The binder covers a surface of the Bacillus amino-acid N-acetyltransferase where helices bearing nonpolar and acidic side chains lie beside several strands and their connecting loops. All structures and outcomes described here come from a computational model and remain predictions, untested by experiment.

Target sequence: MGYKSRLATKEDVGFLKLFLENAELSTEGVDQLFEYFILLENDQKEWVACLGIEPLGTVGLMRSFVVLPKVEEEGIFLLFEKMLQLAQEKKVNQILLATNRMSSIPFLSALGFTAVEKEDLPNELSQSAHGKQLLQTQNVTFMRR

Starting minibinder, 85 residues: QEEEEEEKDVEELEELAEEIVELIEKAAKAEDEEEQKKVVPKLEKAIKKYVAIAKKGGFPKYRRKLIRFLLRFFKKNNKKKLFIQ

Predicted starting complex, target first:
């Protein structure tokens, strides 16, 4: 079983929104930011994961990270390495995320993220509609890499 | 000697991950606030301890093993997805 990663295209936007909605995630900004979403496909070209990163100056807001249950660690690292490559190309030197799922925190910590208190969050987070929404959301944990 | 300390830390992370999974399952089965009051603080404490240990070194030698281990409890819950807002 092999995986391939690729960036989303304009033609992918409709299905990307469905993929995120099925995971109960916001689709805010997808129409404008699709080129910053990485898709993970299996050998049958089925979508098995996705990951977005919104550049906000030198801060990258990692978002909409969805991994289906059958994905193996090889797919996770392929997707994450592609995200790191994209972040570097966009001059991002700090990656920030928010999760409301306690079960994800050990996993994100293993990928190198550490918890960040709200008072230590960069001001760039308020520059996007998604970032502003996260700042107003209760019971989220912010982490950075 | 550092290598020995990293192995002990990774073993502790694996034990904490198992505890976290058990506590998440208990919290999901809790039907009233009294049960949740017993479980949620333990879950928060276990997660804080996990993050503190993981922060010490990043654990590049063991990162792939740890991710593989953590993915197992997503597979046990076929309906669960790993995701970030």
């Amino acid at each position: 079983m092999g995986y391939k990663s690729r960036l989303a295209t304009k033609e992918d936007v409709g299905f990307l929104k469905l993929f995120l909605e099925n995971a109960e995630l916001s689709t805010e900004g997808v129409d404008q930011l699709f080129e910053y979403f990485i898709l993970l496909e299996n050998d049958q070209k089925e979508w098995v994961a996705c990951l977005g990163i919104e550049p906000l100056g030198t801060v990258g807001l990692m978002r909409s990270f969805v991994v289906l249950p059958k994905v193996e660690e090889e797919g996770i690292f392929l997707l994450f390495e592609k995200m790191l490559q994209l972040a570097q190309e966009k001059k991002v030197n700090q990656i920030l995320l928010a999760t409301n799922r306690m079960s994800s925190i050990p996993f994100l910590s293993a990928l190198g993220f550490t918890a960040v208190e709200k008072e230590d969050l960069p001001n760039e987070l308020s520059q996007s509609a998604h970032g502003k929404q996260l700042l107003q959301t209760q019971n989220v944990t912010f982490m950075r890499r | 000697q550092e290598e020995e300390e990293e192995e002990k830390d990774v073993e502790e992370l694996e034990e904490l991950a198992e505890e976290i999974v058990e506590l998440i399952e208990k919290a999901a089965k809790a039907e009233d606030e009294e049960e949740q009051k017993k479980v949620v603080p333990k879950l928060e404490k276990a997660i804080k301890k996990y993050v503190a240990i993981a922060k010490k070194g990043g654990f590049p030698k063991y990162r792939r093993k740890l991710i593989r281990f953590l993915l197992r409890f997503f597979k046990k819950n076929n309906k669960k997805k790993l995701f970030i807002q």

In the starting design, the binder's third helix lays Ile67, Leu70 and Leu71 around target Phe107, its first two helices touch the stretch near target Pro106, and its C-terminal tail pairs with a target strand. Each variant is made from, and compared with, the best design so far, called the template.

## Variant 1: positions 67 and 75

Mutating isoleucine 67 to threonine and lysine 75 to arginine, both in helix 3, reduces predicted binding. In the template, Ile67 sits among target Phe77, Phe107, Ala110 and Leu111, while Lys75 forms a salt bridge with target Glu72. The variant cannot be placed reliably, but a small, polar threonine seems ill suited to that hydrophobic patch.

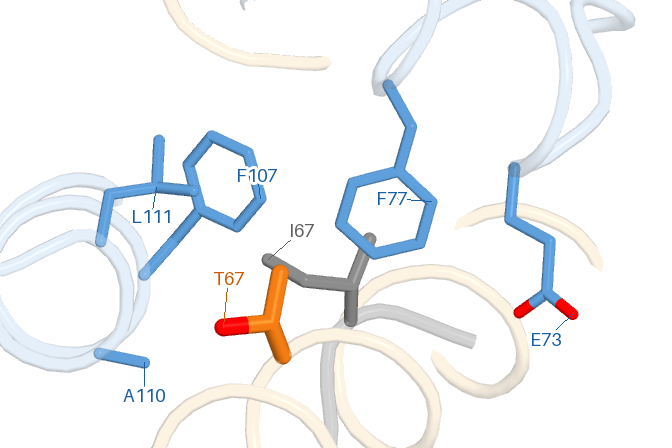
Isoleucine 67 (gray, old) to threonine (orange, new), with target residues in blue, including Phe77, Phe107 and Leu111. Here and below, any dashes link polar atoms that lie close in one sampled model; only those that persist from model to model count as bonds in the text.

## Variant 2: positions 47 and 67

Isoleucine 47 to valine with isoleucine 67 to leucine scores below the template. Ile47, in helix 2, originally rests against target Met102 and Ile105. No dependable binding mode emerges; since both mutations remain hydrophobic, size or branching probably matters at one position or both.

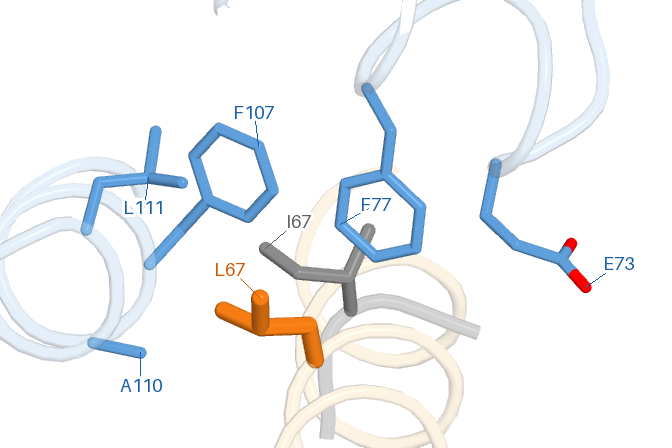
Isoleucine 67 to leucine, near target Phe77, Phe107 and Ala110.

## Variant 3: positions 51, 64, 84 and 85

Valine 51 to threonine, arginine 64 to isoleucine, isoleucine 84 to phenylalanine and glutamine 85 to serine together give a predicted loss. The template's Ile84 nestles among target Met62, Phe65, Leu97 and Leu108, and its Gln85 hydrogen-bonds to target Asn100. Phenylalanine might crowd that pocket and serine might fall short, but the variant's structure is too uncertain to assign a cause.

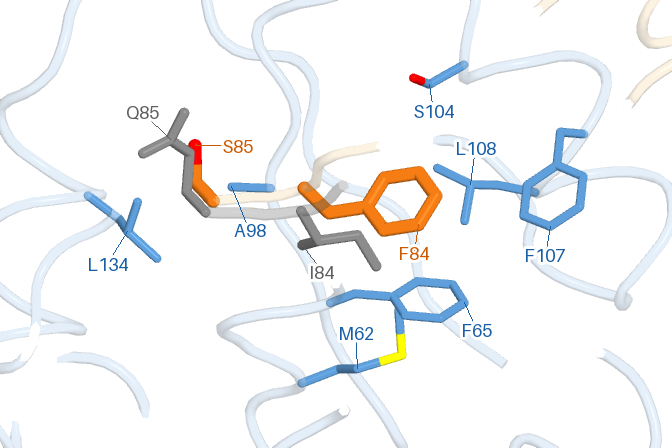
Isoleucine 84 to phenylalanine and glutamine 85 to serine, with target Met62, Phe65 and Leu134.

## Variant 4: position 70

Predicted affinity falls on mutating leucine 70 to asparagine. The leucine, in helix 3, covers target Pro106 and Phe107, and without it the model finds no convincing placement. A polar amide is presumably a poor partner for these nonpolar rings.

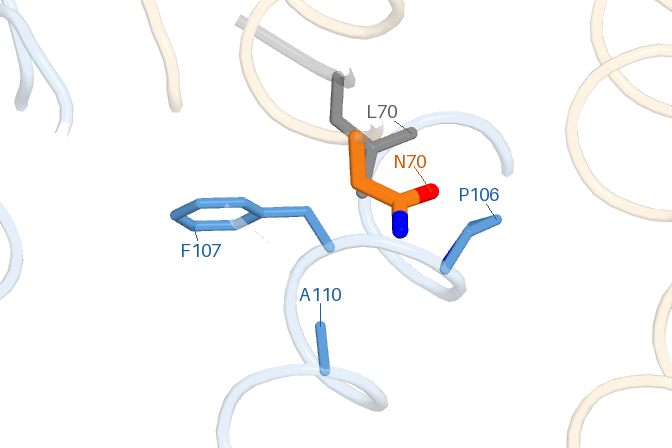
Leucine 70 to asparagine, beside target Pro106, Phe107 and Ala110.

## Variant 5: position 75

Lysine 75 to arginine alone leaves predicted binding about the same and is not kept. The salt bridge to target Glu72 gives way to hydrogen bonds with the backbone of target Leu68, Pro69 and Val71, apparently an even trade. This points to the threonine as the likely liability in variant 1.

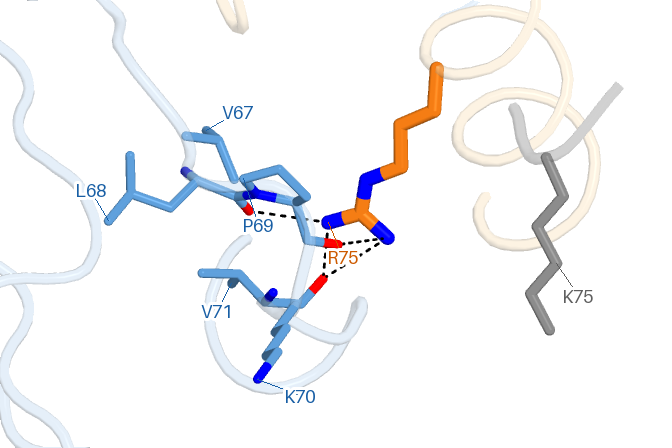
Lysine 75 to arginine near target Leu68, Pro69 and Val71, with the old binder overlaid on the new pose.

## Variant 6: position 63

Arginine 63 to lysine is computed to be unfavorable. The arginine, in helix 3, leans on target Phe77 and Ala110, close to the like charge of target Arg145. Lysine preserves the charge yet yields no reliable complex, suggesting that arginine's reach or flat guanidinium group matters in this template.

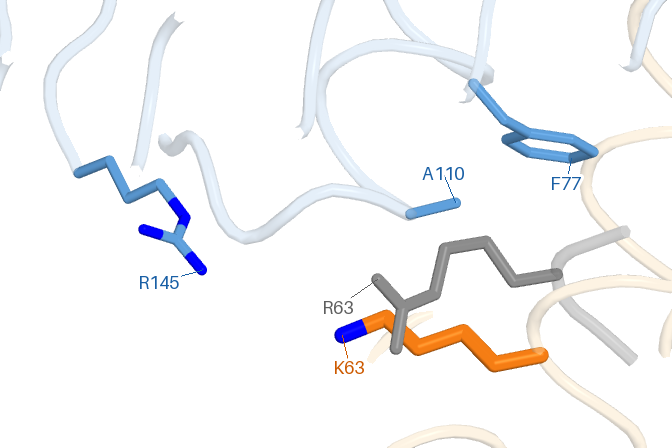
Arginine 63 to lysine, with target Phe77, Ala110 and Arg145.

## Variant 7: positions 44, 63, 68 and 83

Combining glutamate 44 to histidine, arginine 63 to lysine, arginine 68 to lysine and phenylalanine 83 to tyrosine reduces predicted binding. The template's Arg68 pairs with target Glu73, and its Phe83 touches target Leu25, Val66 and Arg101. The new contacts are unresolved. Lys63 could account for the loss by itself, so little follows about the other mutations.

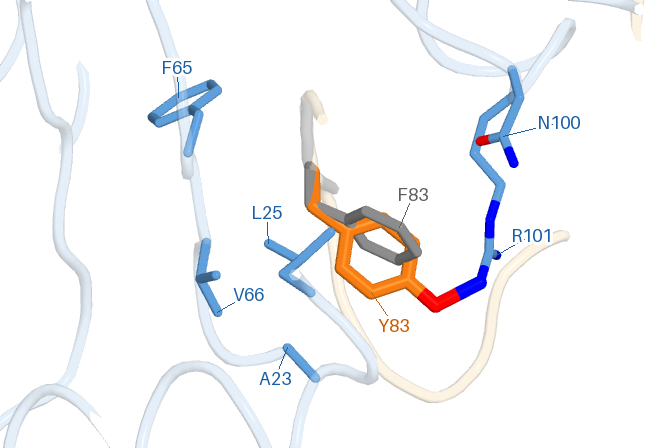
Phenylalanine 83 to tyrosine, near target Leu25, Val66 and Arg101.

## Variant 8: positions 81 and 84

With lysine 81 to isoleucine and isoleucine 84 to arginine, predicted affinity holds level, and the template stays. Ile81 loses a hydrogen bond to the backbone of target Asn22, while Arg84 leaves the hydrophobic pocket for target Leu25 and the like-charged Arg101. Binder Phe83 gains a backbone bond to target Val67, so the tail may compensate by rearranging.

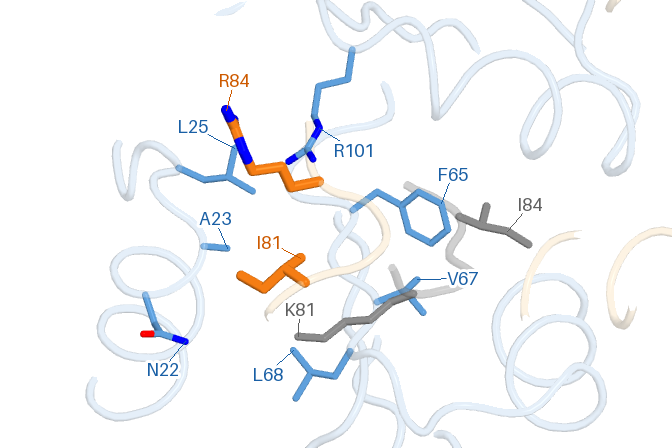
Isoleucine 84 to arginine and lysine 81 to isoleucine near target Ala23, Leu25 and Arg101, with the old binder overlaid on the new pose.

## Variant 9: positions 54 and 83

Alanine 54 to phenylalanine with phenylalanine 83 to tyrosine is computed to be neutral, and neither is retained. Phe54 extends from helix 2 onto target Ser109 and Ala110, and Tyr83 switches to target Phe65. Binder Gln85 meanwhile loses its backbone bond to target Ala98, perhaps cancelling the added packing.

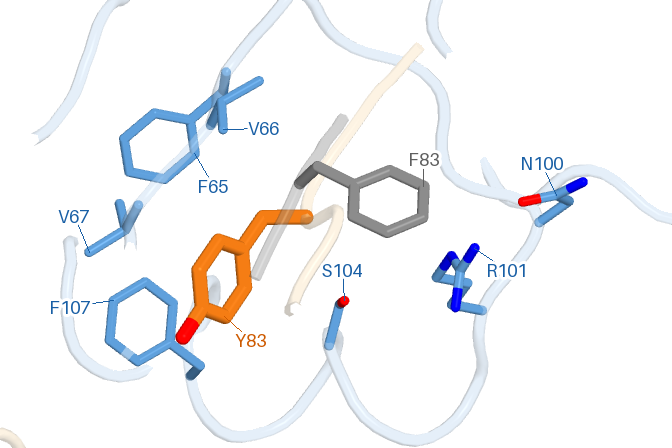
Phenylalanine 83 to tyrosine, with target Phe65, Val66 and Arg101.

## Variant 10: positions 65 and 74

Lysine 65 to alanine and phenylalanine 74 to methionine, both in helix 3, bring a large predicted gain, and this variant becomes the template. Whereas Phe74 only grazes target Ser103, Met74 settles against target Ser103, Ser104 and Phe107. Helix 2 also adjusts, with Leu43 and Ile47 moving from target Met102 toward Pro106. Flexible methionine plausibly fits where a rigid ring cannot. Binder position 65 has no persistent target contact in either form, although an indirect contribution from helix-favoring alanine remains possible.

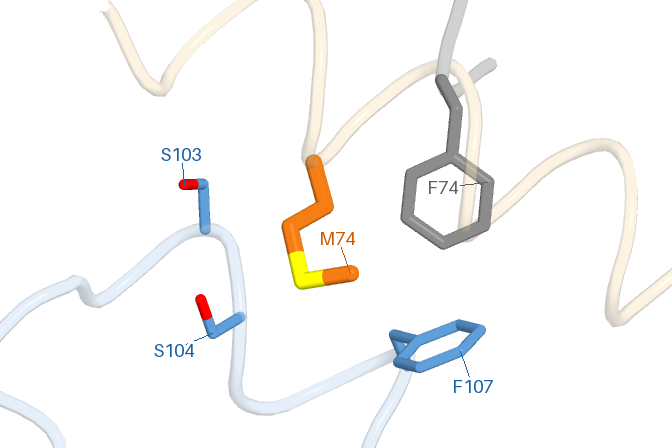
Phenylalanine 74 to methionine near target Ser103, Ser104 and Phe107, with the old binder overlaid on the new pose.

## Variant 11: position 82

Mutating leucine 82 to arginine improves predicted binding and is carried forward. This tail residue still touches target Leu25, but adds a salt bridge to target Glu24 and a hydrogen bond to the backbone of target Ala23. These additions appear to outweigh any repulsion from nearby target Arg101.

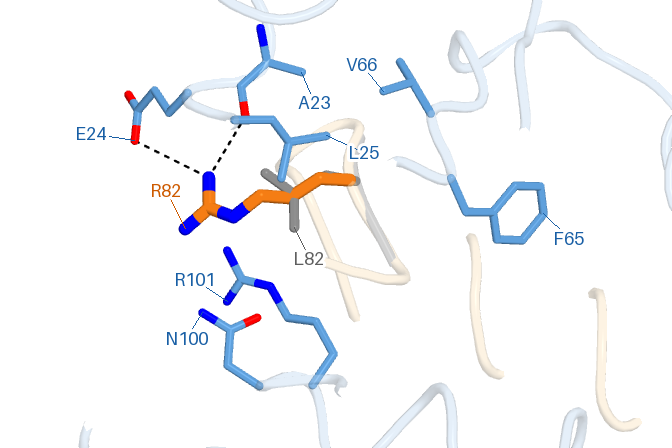
Leucine 82 to arginine, with target Ala23, Glu24, Leu25 and Arg101.

## Variant 12: positions 36 and 75

Glutamine 36 to histidine with lysine 75 to arginine scores level with the template, which stands. His36, in helix 2, meets target Met102 as glutamine does. Lys75 already bonds to the backbone of target Val71; arginine adds bonds to target Leu68 and Pro69, again without evident benefit.

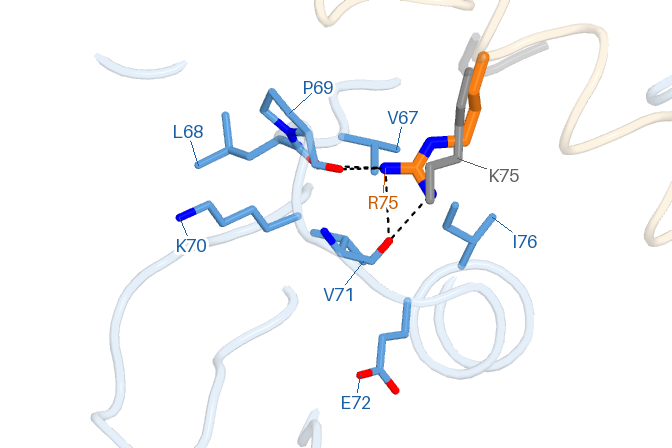
Lysine 75 to arginine, beside target Leu68, Pro69, Val71 and Ile76.

## Variant 13: positions 40, 43, 70 and 73

Valine 40 to alanine, leucine 43 to phenylalanine, leucine 70 to methionine and phenylalanine 73 to isoleucine produce a large predicted loss. Ala40 gives up valine's hold on target Met102 and Ile105, while Met70 turns from target Pro106 toward Phe65 and Ile76. Phe43 meets target Pro106, and Ile73 stays on target Ser103. The whole binder shifts, breaking further helix 2 contacts, so the loss may reflect collective repacking.

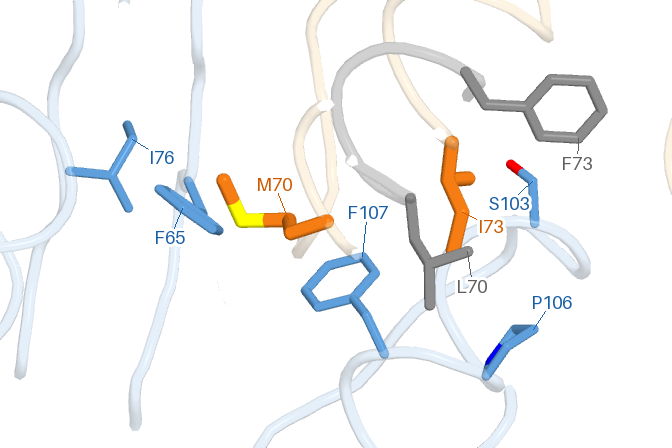
Leucine 70 to methionine and phenylalanine 73 to isoleucine near target Ser103, Pro106 and Phe107, with the old binder overlaid on the new pose.

## Variant 14: positions 67, 74, 83 and 85

With isoleucine 67 to methionine, methionine 74 to leucine, phenylalanine 83 to tyrosine and glutamine 85 to tyrosine, predicted affinity falls. Met67 and Tyr85 touch more of the target than their predecessors, and Tyr83 keeps the same partners. However, Leu74 no longer reaches target Ser103, and binder Asn78 loses its hydrogen bond to target Arg101. These mixed changes do not clearly explain the result.

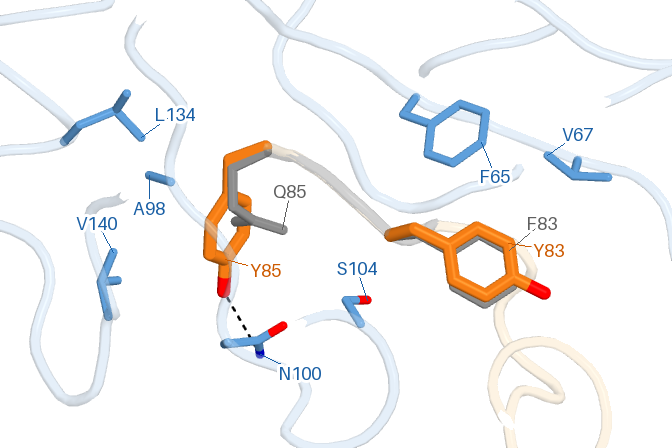
Glutamine 85 to tyrosine and phenylalanine 83 to tyrosine, with target Phe65, Asn100 and Leu134.

## Variant 15: positions 64, 71, 72 and 85

Arginine 64 to methionine, leucine 71 to isoleucine, arginine 72 to lysine and glutamine 85 to histidine together score above the template, and all are adopted. Arg64 has no stable partner at this stage, whereas Met64 lies against target Phe77. Ile71 keeps leucine's neighbors, Lys72 lacks arginine's salt bridge to target Glu73, and His85 touches target Asn100 while preserving the backbone bonds. Added nonpolar packing may explain the gain, but no mutation is isolated.

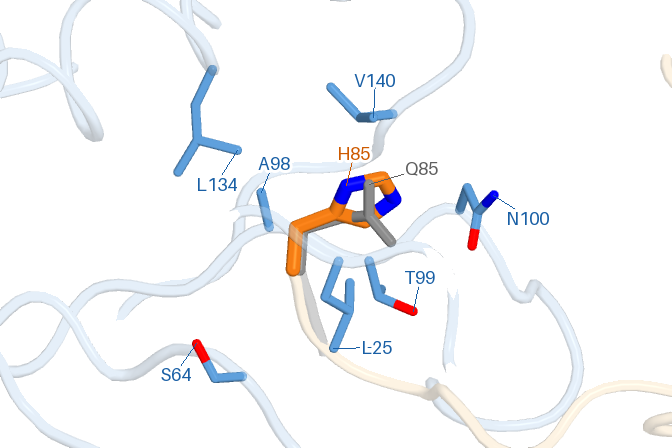
Glutamine 85 to histidine, near target Ser64, Ala98, Asn100 and Leu134.

## Variant 16: positions 40, 44, 68 and 70

Valine 40 to arginine, glutamate 44 to leucine, arginine 68 to glutamate and leucine 70 to aspartate sharply reduce predicted binding. No credible complex is obtained, so explanations rest on the template. Arg40 and Asp70 would bring charges against target Ile105 and Phe107, respectively. Leu44 cannot make glutamate's hydrogen bond to the backbone of target Ala115, and Glu68 would turn a salt bridge with target Glu74 into repulsion.

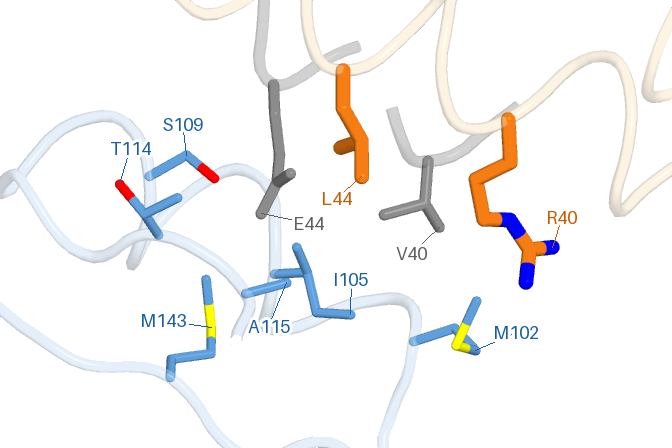
Glutamate 44 to leucine and valine 40 to arginine near target Met102, Ile105 and Ala115, with the variant overlaid on the earlier pose.

## Variant 17: position 81

Lysine 81 to glycine leaves predicted binding essentially unchanged and is not adopted. Contact with target Leu68 disappears, but the backbone bond to target Val67 survives, suggesting that this tail position works mainly through its main chain.

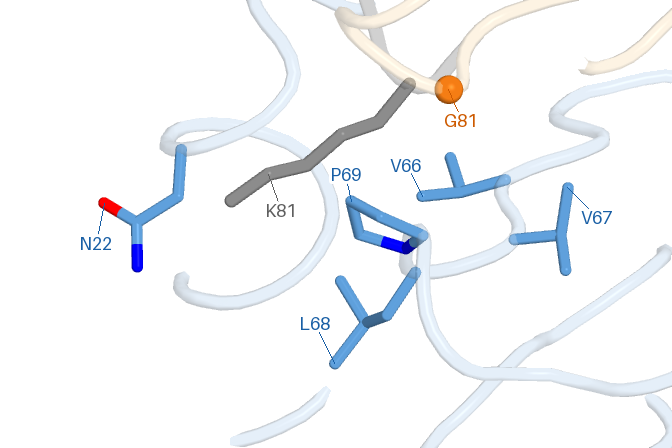
Lysine 81 to glycine, beside target Val67, Leu68 and Pro69.

## The final design and the target's preferences

The best design is variant 15, which scores far above the start and carries the new residues Met64, Ala65, Ile71, Lys72, Met74, Arg82 and His85.

Final sequence: QEEEEEEKDVEELEELAEEIVELIEKAAKAEDEEEQKKVVPKLEKAIKKYVAIAKKGGFPKYRMALIRFLIKFMKKNNKKKRFIH

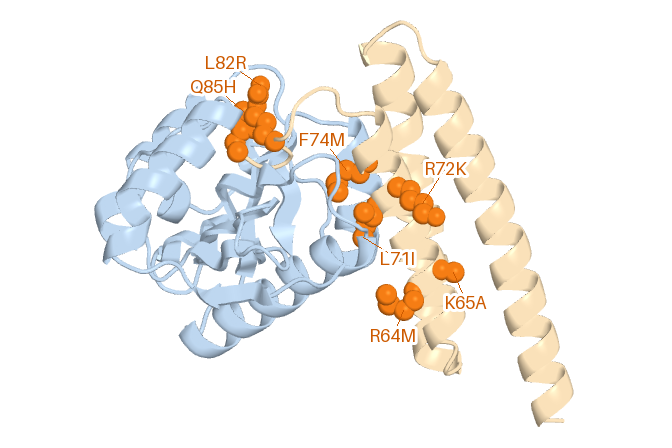
The final complex, with the target pale blue, the binder pale orange and side chains that differ from the start as orange spheres.

The predictions favor a closely fitted hydrophobic face on helix 3: Ile67, Leu70, Ile71 and flexible Met74 around target Phe107, with Met64 on target Phe77. Helix 2 extends that face through Val40 and Ile47, near target Ile105 and Pro106. Positive side chains suit the acidic borders, where Arg68 meets target Glu74 and, with the most direct support, Arg82 meets target Glu24. The tail contributes backbone hydrogen bonds at positions 81 and 83 to 85, and tolerates some side-chain variation.

The predictions disfavor polar residues at binder position 70 and probably 67, and lysine at 63 in the starting context. Even hydrophobic replacements at 67 and 70 appear only in variants with reduced predicted binding, though always alongside other mutations. Fit around target Phe107 seems to count for more than added bulk or extra contacts.